# Tuning an antibody against a DUF3551 protein

The surface this antibody covers is a patch of tyrosine-rich helices and a short adjoining loop on a DUF3551 domain-containing protein from Burkholderiales. Structures and outcomes here are computed, so every statement about binding is a prediction from a modeled interface, not a measurement.

Target sequence: MKRAFWSLVARPLLLASTLATTVVSAGTCPGMPDSQIPAACQSKATAMSQAAYTTVYNAVIQSCAPSGAPNCPYYADQEATKVKNSVYATQYNQCISSGGPC

Starting antibody variable domains: VH: EVQLVESGGGLVQPGGSLRLSCAASGFTFSDYFMTWVRQAPGKGLEWVSVIFSSGRTYYADSVKGRFTISRHNSKNTLFLQMNSLRAEDTAVYYCARGTKKFAFDVWGQGTTVTVSS VL: DIQMTQSPSSLSASVGDRVTITCRASQSIENYLNWYQQKPGKAPKLLIFAASSLATGAPSRFSGSGSGTDFTLTISSLQPEDFATYYCQQSYNFLPVTFGQGTKLEIK

Predicted complex (target, then binder):
């Protein structure tokens, strides 16, 4: 119970009550309103997940194409998309838990 | 009922542009790769472009650099932006749904593009 | 690119006839071969996929056979509604997708 209060409630309330002079302690991005944190985390998770997609796609192509297997681009896309979705979920949740992308 | 409906065809001068749309219904659009196939008057079927569910794209050499395939998964819509149009681009343009068995199992009715002076 | 060659380019047949159309690939495509029917003024319709698998909604008088480079579409007893052009398409390497030039079937 206290850990849930600390992670969900204590950060915003503590910042609101104690920080007339410093927004920096409220989150990892000074000056960012709390209402903008979900969109900022979506942007970060999107960029990281796209990079993971590209890395995995290229790796699968490089292993699949020499094998002579049919339709390597389709299978590379399928595997890279699975990794992309996993990375997005992980990075978004970590960003939200950290109070922003910075 | 699974449906694809193309629109946006018309008459255009050489060098002009058109944007084709393909509205999908009756299936989870984001799960499928989508394609454009064209057919010139009295001719056979010619593949134009494919887009995977991820947004990754591929093009026939005859349209590379001039055409752009795209999709808006939340609106169930496939697009083909056609630039620098030529007389040889005159055709009926079909959108089609790709299967995991690499067949095109659902086709739209087609939209006609005429490139003429 | 994998070229697909159909034979014949056209044929005429009577209702009730057994009709055979062939498709040849320029290299082995295993069983990655599809057949489509296209009626005048209409979109193509998938008939056969994976060389021999009947597509949903396709009449059972249609059958496909072959593997490697040589493929056959057979209509066991031709019906009046089978007047159409038939296309084969390889799906072994769909970048690029390639179709045969088509076979026009006319009903006498």
């Amino acid at each position: 119970m206290k850990r849930a209060f600390w992670s969900l409630v204590a950060r915003p309330l503590l910042l609101a009550s104690t920080l007339a002079t410093t927004v920096v302690s409220a989150g990892t991005c000074p000056g960012m309103p709390d209402s903008q944190i979900p969109a900022a985390c979506q942007s970060k998770a999107t960029a990281m997940s796209q990079a993971a997609y590209t890395t995995v796609y290229n790796a699968v192509i490089q292993s699949c194409a020499p094998s002579g297997a049919p339709n390597c681009p389709y299978y590379a896309d399928q595997e890279a998309t699975k990794v992309k979705n996993s990375v997005y979920a992980t990075q978004y949740n970590q960003c939200i838990s950290s109070g922003g992308p910075c | 009922e699974v449906q694809l409906v193309e629109s946006g065809g018309g008459l255009v001068q050489p060098g002009g542009s058109l944007r084709l749309s393909c509205a999908a219904s009756g299936f989870t659009f984001s799960d499928y790769f989508m394609t454009w196939v064209r057919q010139a008057p009295g001719k056979g079927l010619e593949w134009v472009s494919v887009i995977f569910s991820s947004g990754r794209t591929y093009y026939a050499d005859s349209v590379k650099g001039r055409f752009t395939i795209s999709r808006h998964n939340s609106k169930n819509t496939l697009f083909l932006q056609m630039n620098s149009l030529r007389a040889e681009d005159t055709a009926v343009y079909y959108c089609a749904r790709g299967t995991k068995k690499f067949a095109f199992d659902v086709w739209g009715q087609g939209t006609t593009v005429t490139v003429s002076s | 690119d994998i070229q697909m060659t159909q034979s014949p380019s056209s044929l005429s047949a009577s209702v009730g006839d057994r009709v055979t159309i062939t498709c040849r690939a320029s290299q082995s495509i295993e069983n990655y071969l599809n057949w489509y029917q296209q009626k005048p003024g209409k979109a193509p319709k998938l008939l056969i996929f994976a060389a021999s698998s009947l597509a949903t909604g396709a009449p059972s008088r249609f059958s496909g056979s072959g593997s490697g480079t040589d493929f056959t579409l057979t209509i066991s007893s031709l019906q009046p509604e089978d007047f159409a052009t038939y296309y084969c398409q390889q799906s072994y390497n769909f970048l690029p997708v390639t179709f045969g030039q088509g076979t026009k079937l006319e009903i006498k």

Numbering runs sequentially along each chain. Antibody residues are marked heavy or light, and unmarked residues belong to the target. Each variant is made from, and compared with, the best design so far, called the working design.

## 1. Heavy CDR-H2 and light CDR-L3

What happens when heavy S53A, heavy R56I and light L95P come together? Computed binding falls sharply. In the starting design, heavy Ser53 grazes Asp77, heavy Arg56 hydrogen-bonds to Tyr53 and rests against Tyr57, and light Leu95 lies against Pro73. The variant cannot be placed reliably, so its contacts are unknown and no single mutation can be blamed.

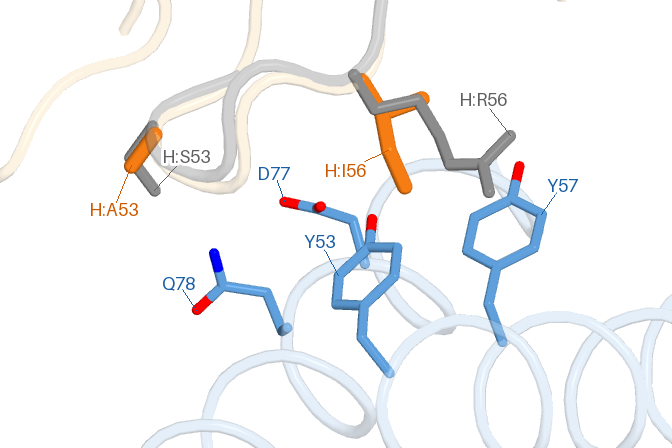
Heavy R56I and S53A, overlaid on the earlier pose near target Tyr53, Tyr57 and Asp77, with old side chains gray, new ones orange and target residues blue. Only one of the repeated predictions is pictured each time, with dashes for its possible hydrogen bonds; the description keeps to bonds found in a majority of the models.

## 2. Leucine, glutamine and proline

How do heavy R56L, light N93Q and light L95P fare? This variant is predicted to bind far more weakly, and its position on the target is uncertain. Light Asn93 only brushes Asn71, so the other mutations look more suspect. Leucine lacks arginine's hydrogen-bond donors, and proline constrains the backbone of light CDR-L3.

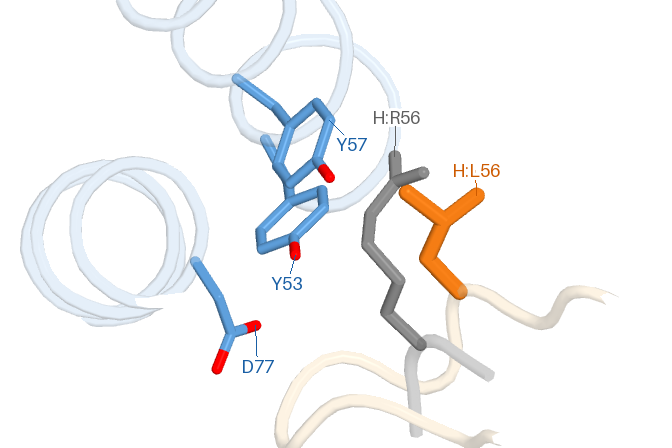
Heavy R56L with target Tyr53, Tyr57 and Asp77.

## 3. Across two heavy loops

What about heavy S54W, Y58I and K100V? Computed binding goes down steeply. Heavy Ser54 hydrogen-bonds to Tyr53 and Asp77, heavy Tyr58 hydrogen-bonds to Tyr57 and leans on Pro73, and heavy Lys100 hardly reaches Tyr74. Tryptophan may crowd the serine's site, and isoleucine has no hydroxyl, but no trustworthy model emerges to test either idea.

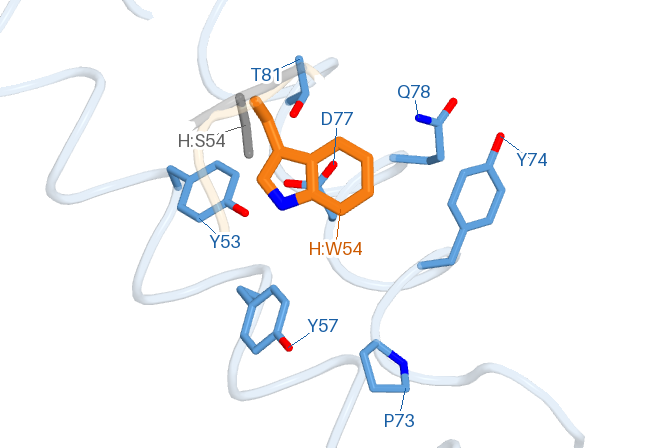
Heavy S54W, overlaid on the earlier pose, with target residues including Tyr53 and Asp77.

## 4. Three aromatic side chains

Where do heavy F102L, light Y32F and light Y92F lead? They bring a large drop in computed binding and leave the complex unresolved. Heavy Phe102, in CDR-H3, nestles against Asn71, Tyr74 and Tyr75, where leucine would offer less surface. Both light tyrosines rest on Pro70, and light Tyr92 also hydrogen-bonds to the Gly68 backbone, which a phenylalanine side chain cannot do.

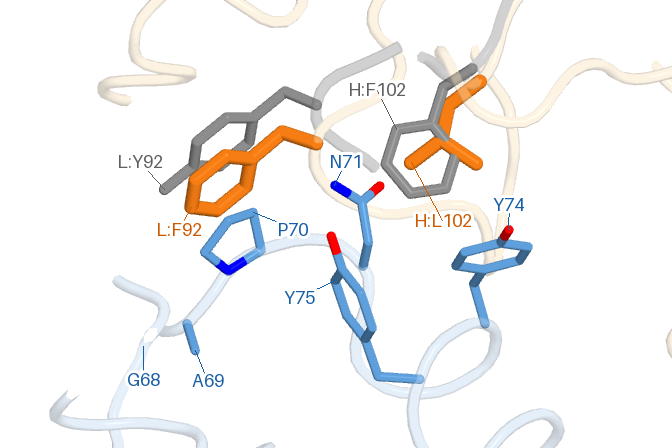
Light Y92F and heavy F102L with target Gly68 through Asn71, Tyr74 and Tyr75.

## 5. Heavy position 102

What does heavy F102W do alone? The antibody is predicted to bind much more weakly, with no dependable placement. Tryptophan is still aromatic, so its larger double ring may simply not fit among Asn71, Tyr74 and Tyr75.

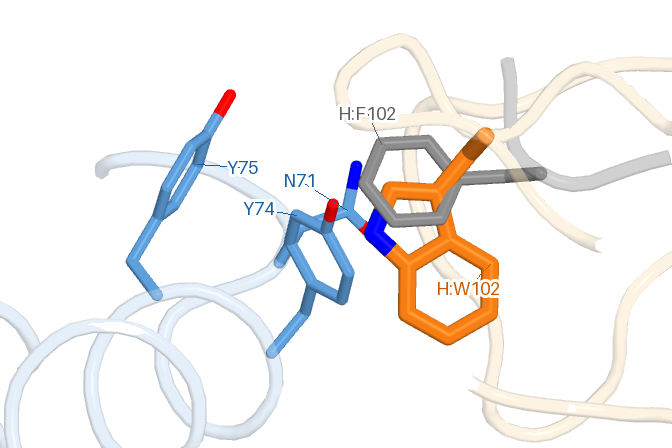
Heavy F102W with target Asn71, Tyr74 and Tyr75.

## 6. A shift in charge

How does the interface respond to heavy R56S, heavy K100D and light S91D? Computed binding drops a long way, and the new contacts cannot be read. Serine probably cannot span heavy Arg56's distance to Tyr53 and Tyr57. Two positive charges go and two negative ones arrive, one where the light Ser91 backbone bonds to Asn71. Any of these changes could be responsible.

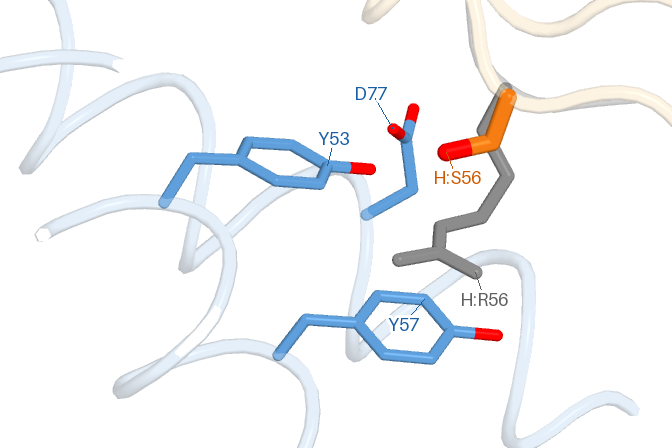
Heavy R56S, overlaid on the earlier pose, with target Tyr53, Tyr57 and Asp77.

## 7. Isoleucine at heavy position 56

And heavy R56I by itself? It is predicted to bind far more weakly, without a settled orientation. This mutation could therefore account for the first variant's loss. A short, branched side chain seems a poor stand-in for arginine beside Tyr53 and Tyr57, at least in this version of the loop.

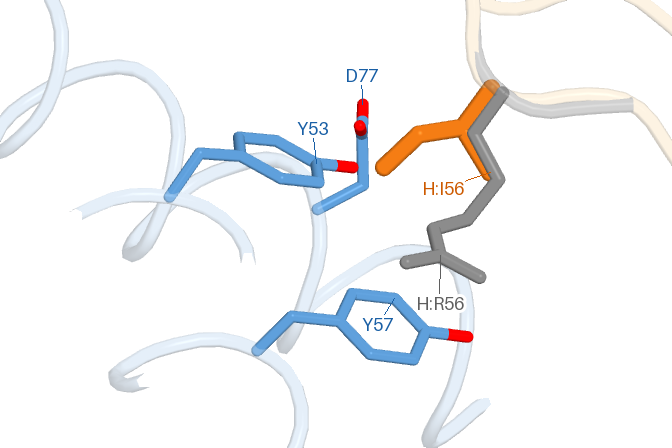
Heavy R56I, overlaid on the earlier pose, with target Tyr53, Tyr57 and Asp77.

## 8. Two tryptophans

What follows from heavy F33W with light F94W? Computed binding goes down. Heavy Phe33, in CDR-H1, and light Phe94, in CDR-L3, both press on Tyr74, and the latter also contacts Asn71. Two bigger rings may crowd that tyrosine, though the modeled complex is too uncertain to show it.

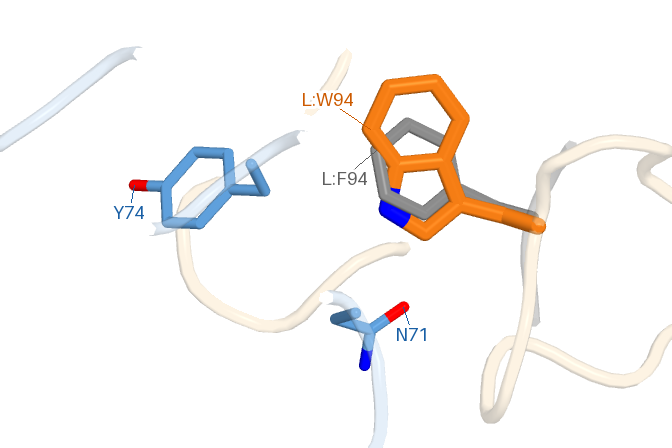
Light F94W with target Asn71 and Tyr74.

## 9. Light position 94

How does light F94I compare? It is predicted to bind more tightly and becomes the working design. Isoleucine keeps both the backbone hydrogen bond and the packing with Asn71. Its contact with Tyr74 becomes marginal, and light Tyr92 loses a backbone-to-backbone bond with Asn71. These losses do not explain the gain, though a smaller hydrophobic side chain may sit more comfortably here.

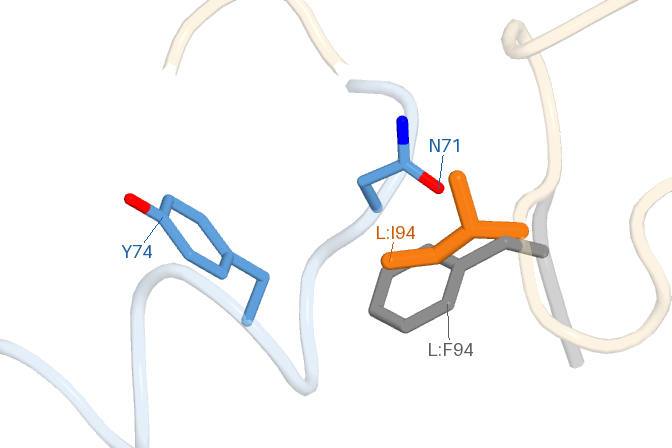
Light F94I with target Asn71 and Tyr74.

## 10. Proline at heavy position 56

What is the effect of heavy R56P? Computed binding declines heavily, and no clear arrangement is found. In the working design, heavy Arg56 now just lies against Tyr57. Proline may fall short of that ring or distort CDR-H2.

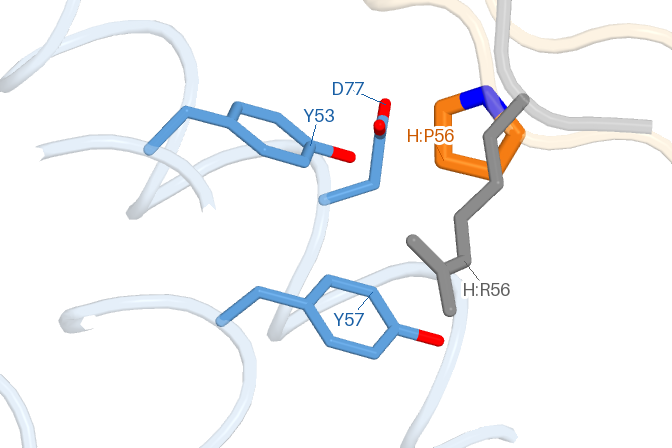
Heavy R56P, overlaid on the earlier pose, with target Tyr53, Tyr57 and Asp77.

## 11. Light position 91

What difference does light S91A make? Computed binding stays about level, so the serine is kept. The hydrogen bond to Asn71 comes from the backbone, and alanine makes it too, suggesting that the hydroxyl matters little. Elsewhere, heavy Tyr58 loses its bond to Tyr57 at no evident cost.

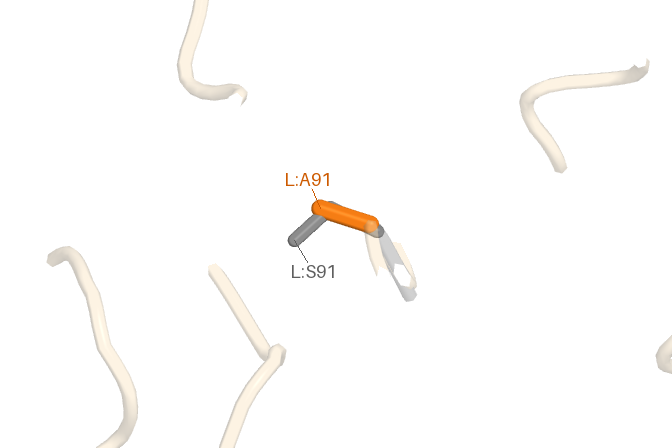
A close-up of light S91A, with no target residue near enough to be drawn.

## 12. Threonine, proline and glycine

What comes of heavy F33T, heavy R56P and light S91G? The variant is predicted to bind much more weakly and cannot be positioned with confidence. Threonine removes a ring from beside Tyr74, and glycine may loosen the light backbone that holds Asn71. However, the proline causes a large loss alone, so the other two cannot be judged.

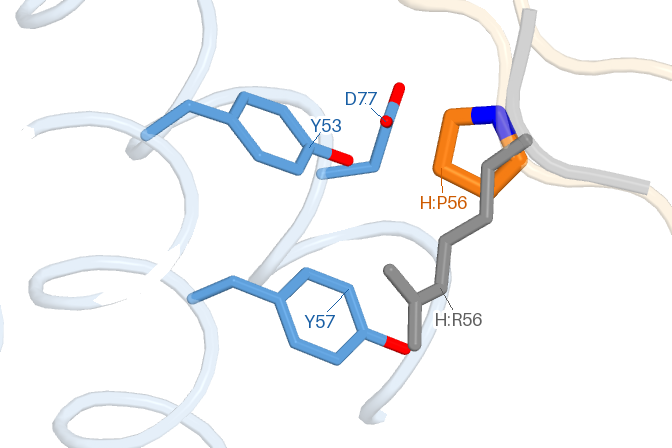
Heavy R56P, overlaid on the earlier pose, beside target Tyr53, Tyr57 and Asp77.

## 13. Around the target's Pro73

What do heavy Y58H and light L95V do together? Computed binding goes up, and both mutations join the working design. Heavy His58 only skims Tyr57 and Pro73, giving up the tyrosine's hydrogen bond to Tyr57, while light Val95 still rests on Pro73. Heavy Ser54 loses touch with Tyr53.

Meanwhile, light Tyr92 regains bonds to the Gly68 and Asn71 backbones, and light Asn93 gains one to the Asn71 backbone. The smaller side chains may let CDR-L3 settle against the target loop, although neither is tested alone.

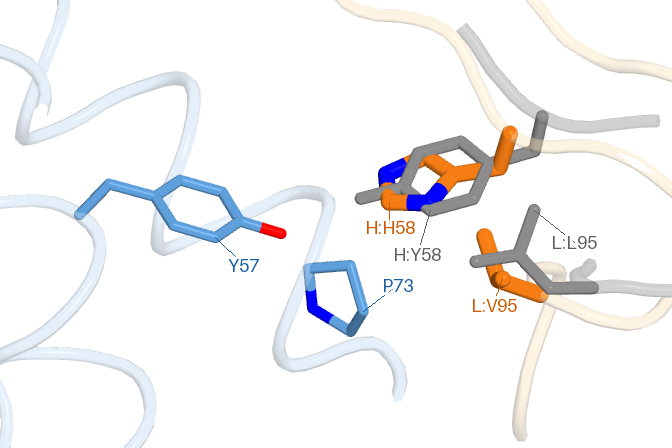
Heavy Y58H and light L95V with target Tyr57 and Pro73.

## 14. Methionine at heavy position 56

How does heavy R56M perform? Computed binding goes down sharply, and the model gives no reliable view of the methionine. At this stage, heavy Arg56 both hydrogen-bonds to Tyr57 and lies against it. Methionine has similar flexibility but cannot donate that bond, which may matter with the rest of the loop unchanged.

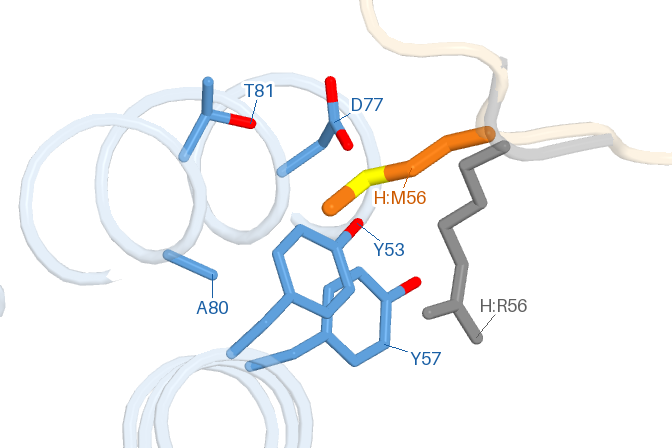
Heavy R56M, overlaid on the earlier pose, with target residues including Tyr53, Tyr57 and Asp77.

## 15. Glycine, methionine and alanine

What if heavy R56M comes with heavy S54G and light V97A? This variant is predicted to bind more tightly, and all three mutations are kept. Heavy Met56 lies against both Tyr53 and Tyr57. Heavy Gly54 bonds to Asp77 through its backbone, replacing the serine's side-chain bond. Heavy Ser53 now holds Asp77 through both backbone and side chain, and heavy His58 bonds to Tyr57, while light Ile94 loses its marginal Tyr74 contact.

Glycine plausibly lets CDR-H2 shift toward Asp77 and seat the methionine. Light position 97 makes no lasting target contact before or after, but an indirect effect remains possible. Evidently, a mutation's predicted effect can depend on its companions.

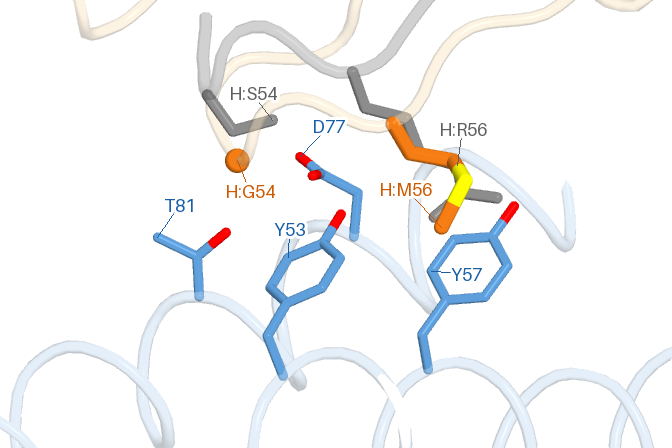
Heavy R56M and S54G with target Tyr53, Tyr57, Asp77 and Thr81.

## What this target wants from a binder

The best design carries heavy S54G, R56M and Y58H with light F94I, L95V and V97A. It is predicted to bind far more tightly than the starting antibody, with a confidently modeled interface.

Final sequences: VH: EVQLVESGGGLVQPGGSLRLSCAASGFTFSDYFMTWVRQAPGKGLEWVSVIFSGGMTHYADSVKGRFTISRHNSKNTLFLQMNSLRAEDTAVYYCARGTKKFAFDVWGQGTTVTVSS VL: DIQMTQSPSSLSASVGDRVTITCRASQSIENYLNWYQQKPGKAPKLLIFAASSLATGAPSRFSGSGSGTDFTLTISSLQPEDFATYYCQQSYNIVPATFGQGTKLEIK

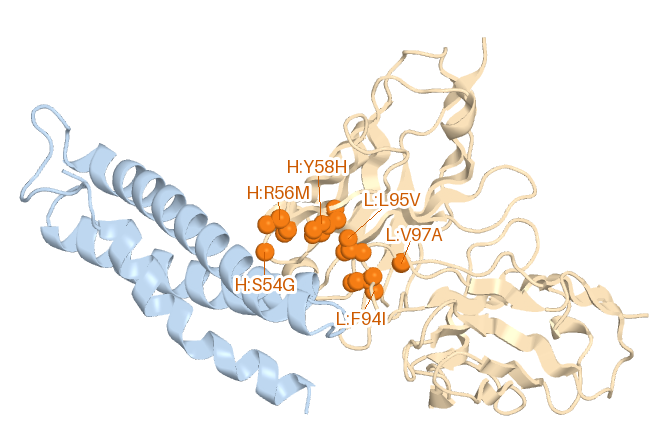
The final complex, with the target pale blue, the antibody pale orange and mutated side chains as orange spheres.

The predictions favor an aromatic center, with heavy Phe33, Phe52 and Phe102 against Tyr74. Heavy Phe52 also covers Pro73 and Asp77, and heavy Phe102 covers Asn71 and Tyr75.

At the target loop, they favor light Tyr32 and Tyr92 on Pro70, with hydrogen bonds to Asn71 from light positions 91 through 94, mostly through the antibody's backbone. Modest hydrophobic side chains suit light 94 and 95, and light 91 accepts serine or alanine.

Along the helices, they favor heavy Ser53 and Gly54 bonding to Asp77, heavy His58 bonding to Tyr57, and a long, flexible side chain at heavy 56. That means arginine, or methionine when accompanied by heavy Gly54 and light Ala97.

They argue against tryptophan at heavy 102 and against isoleucine, proline or an unaccompanied methionine at heavy 56. Tryptophan at heavy 33, heavy 54 or light 94 and proline at light 95 are also suspect, though each is tried only alongside other mutations.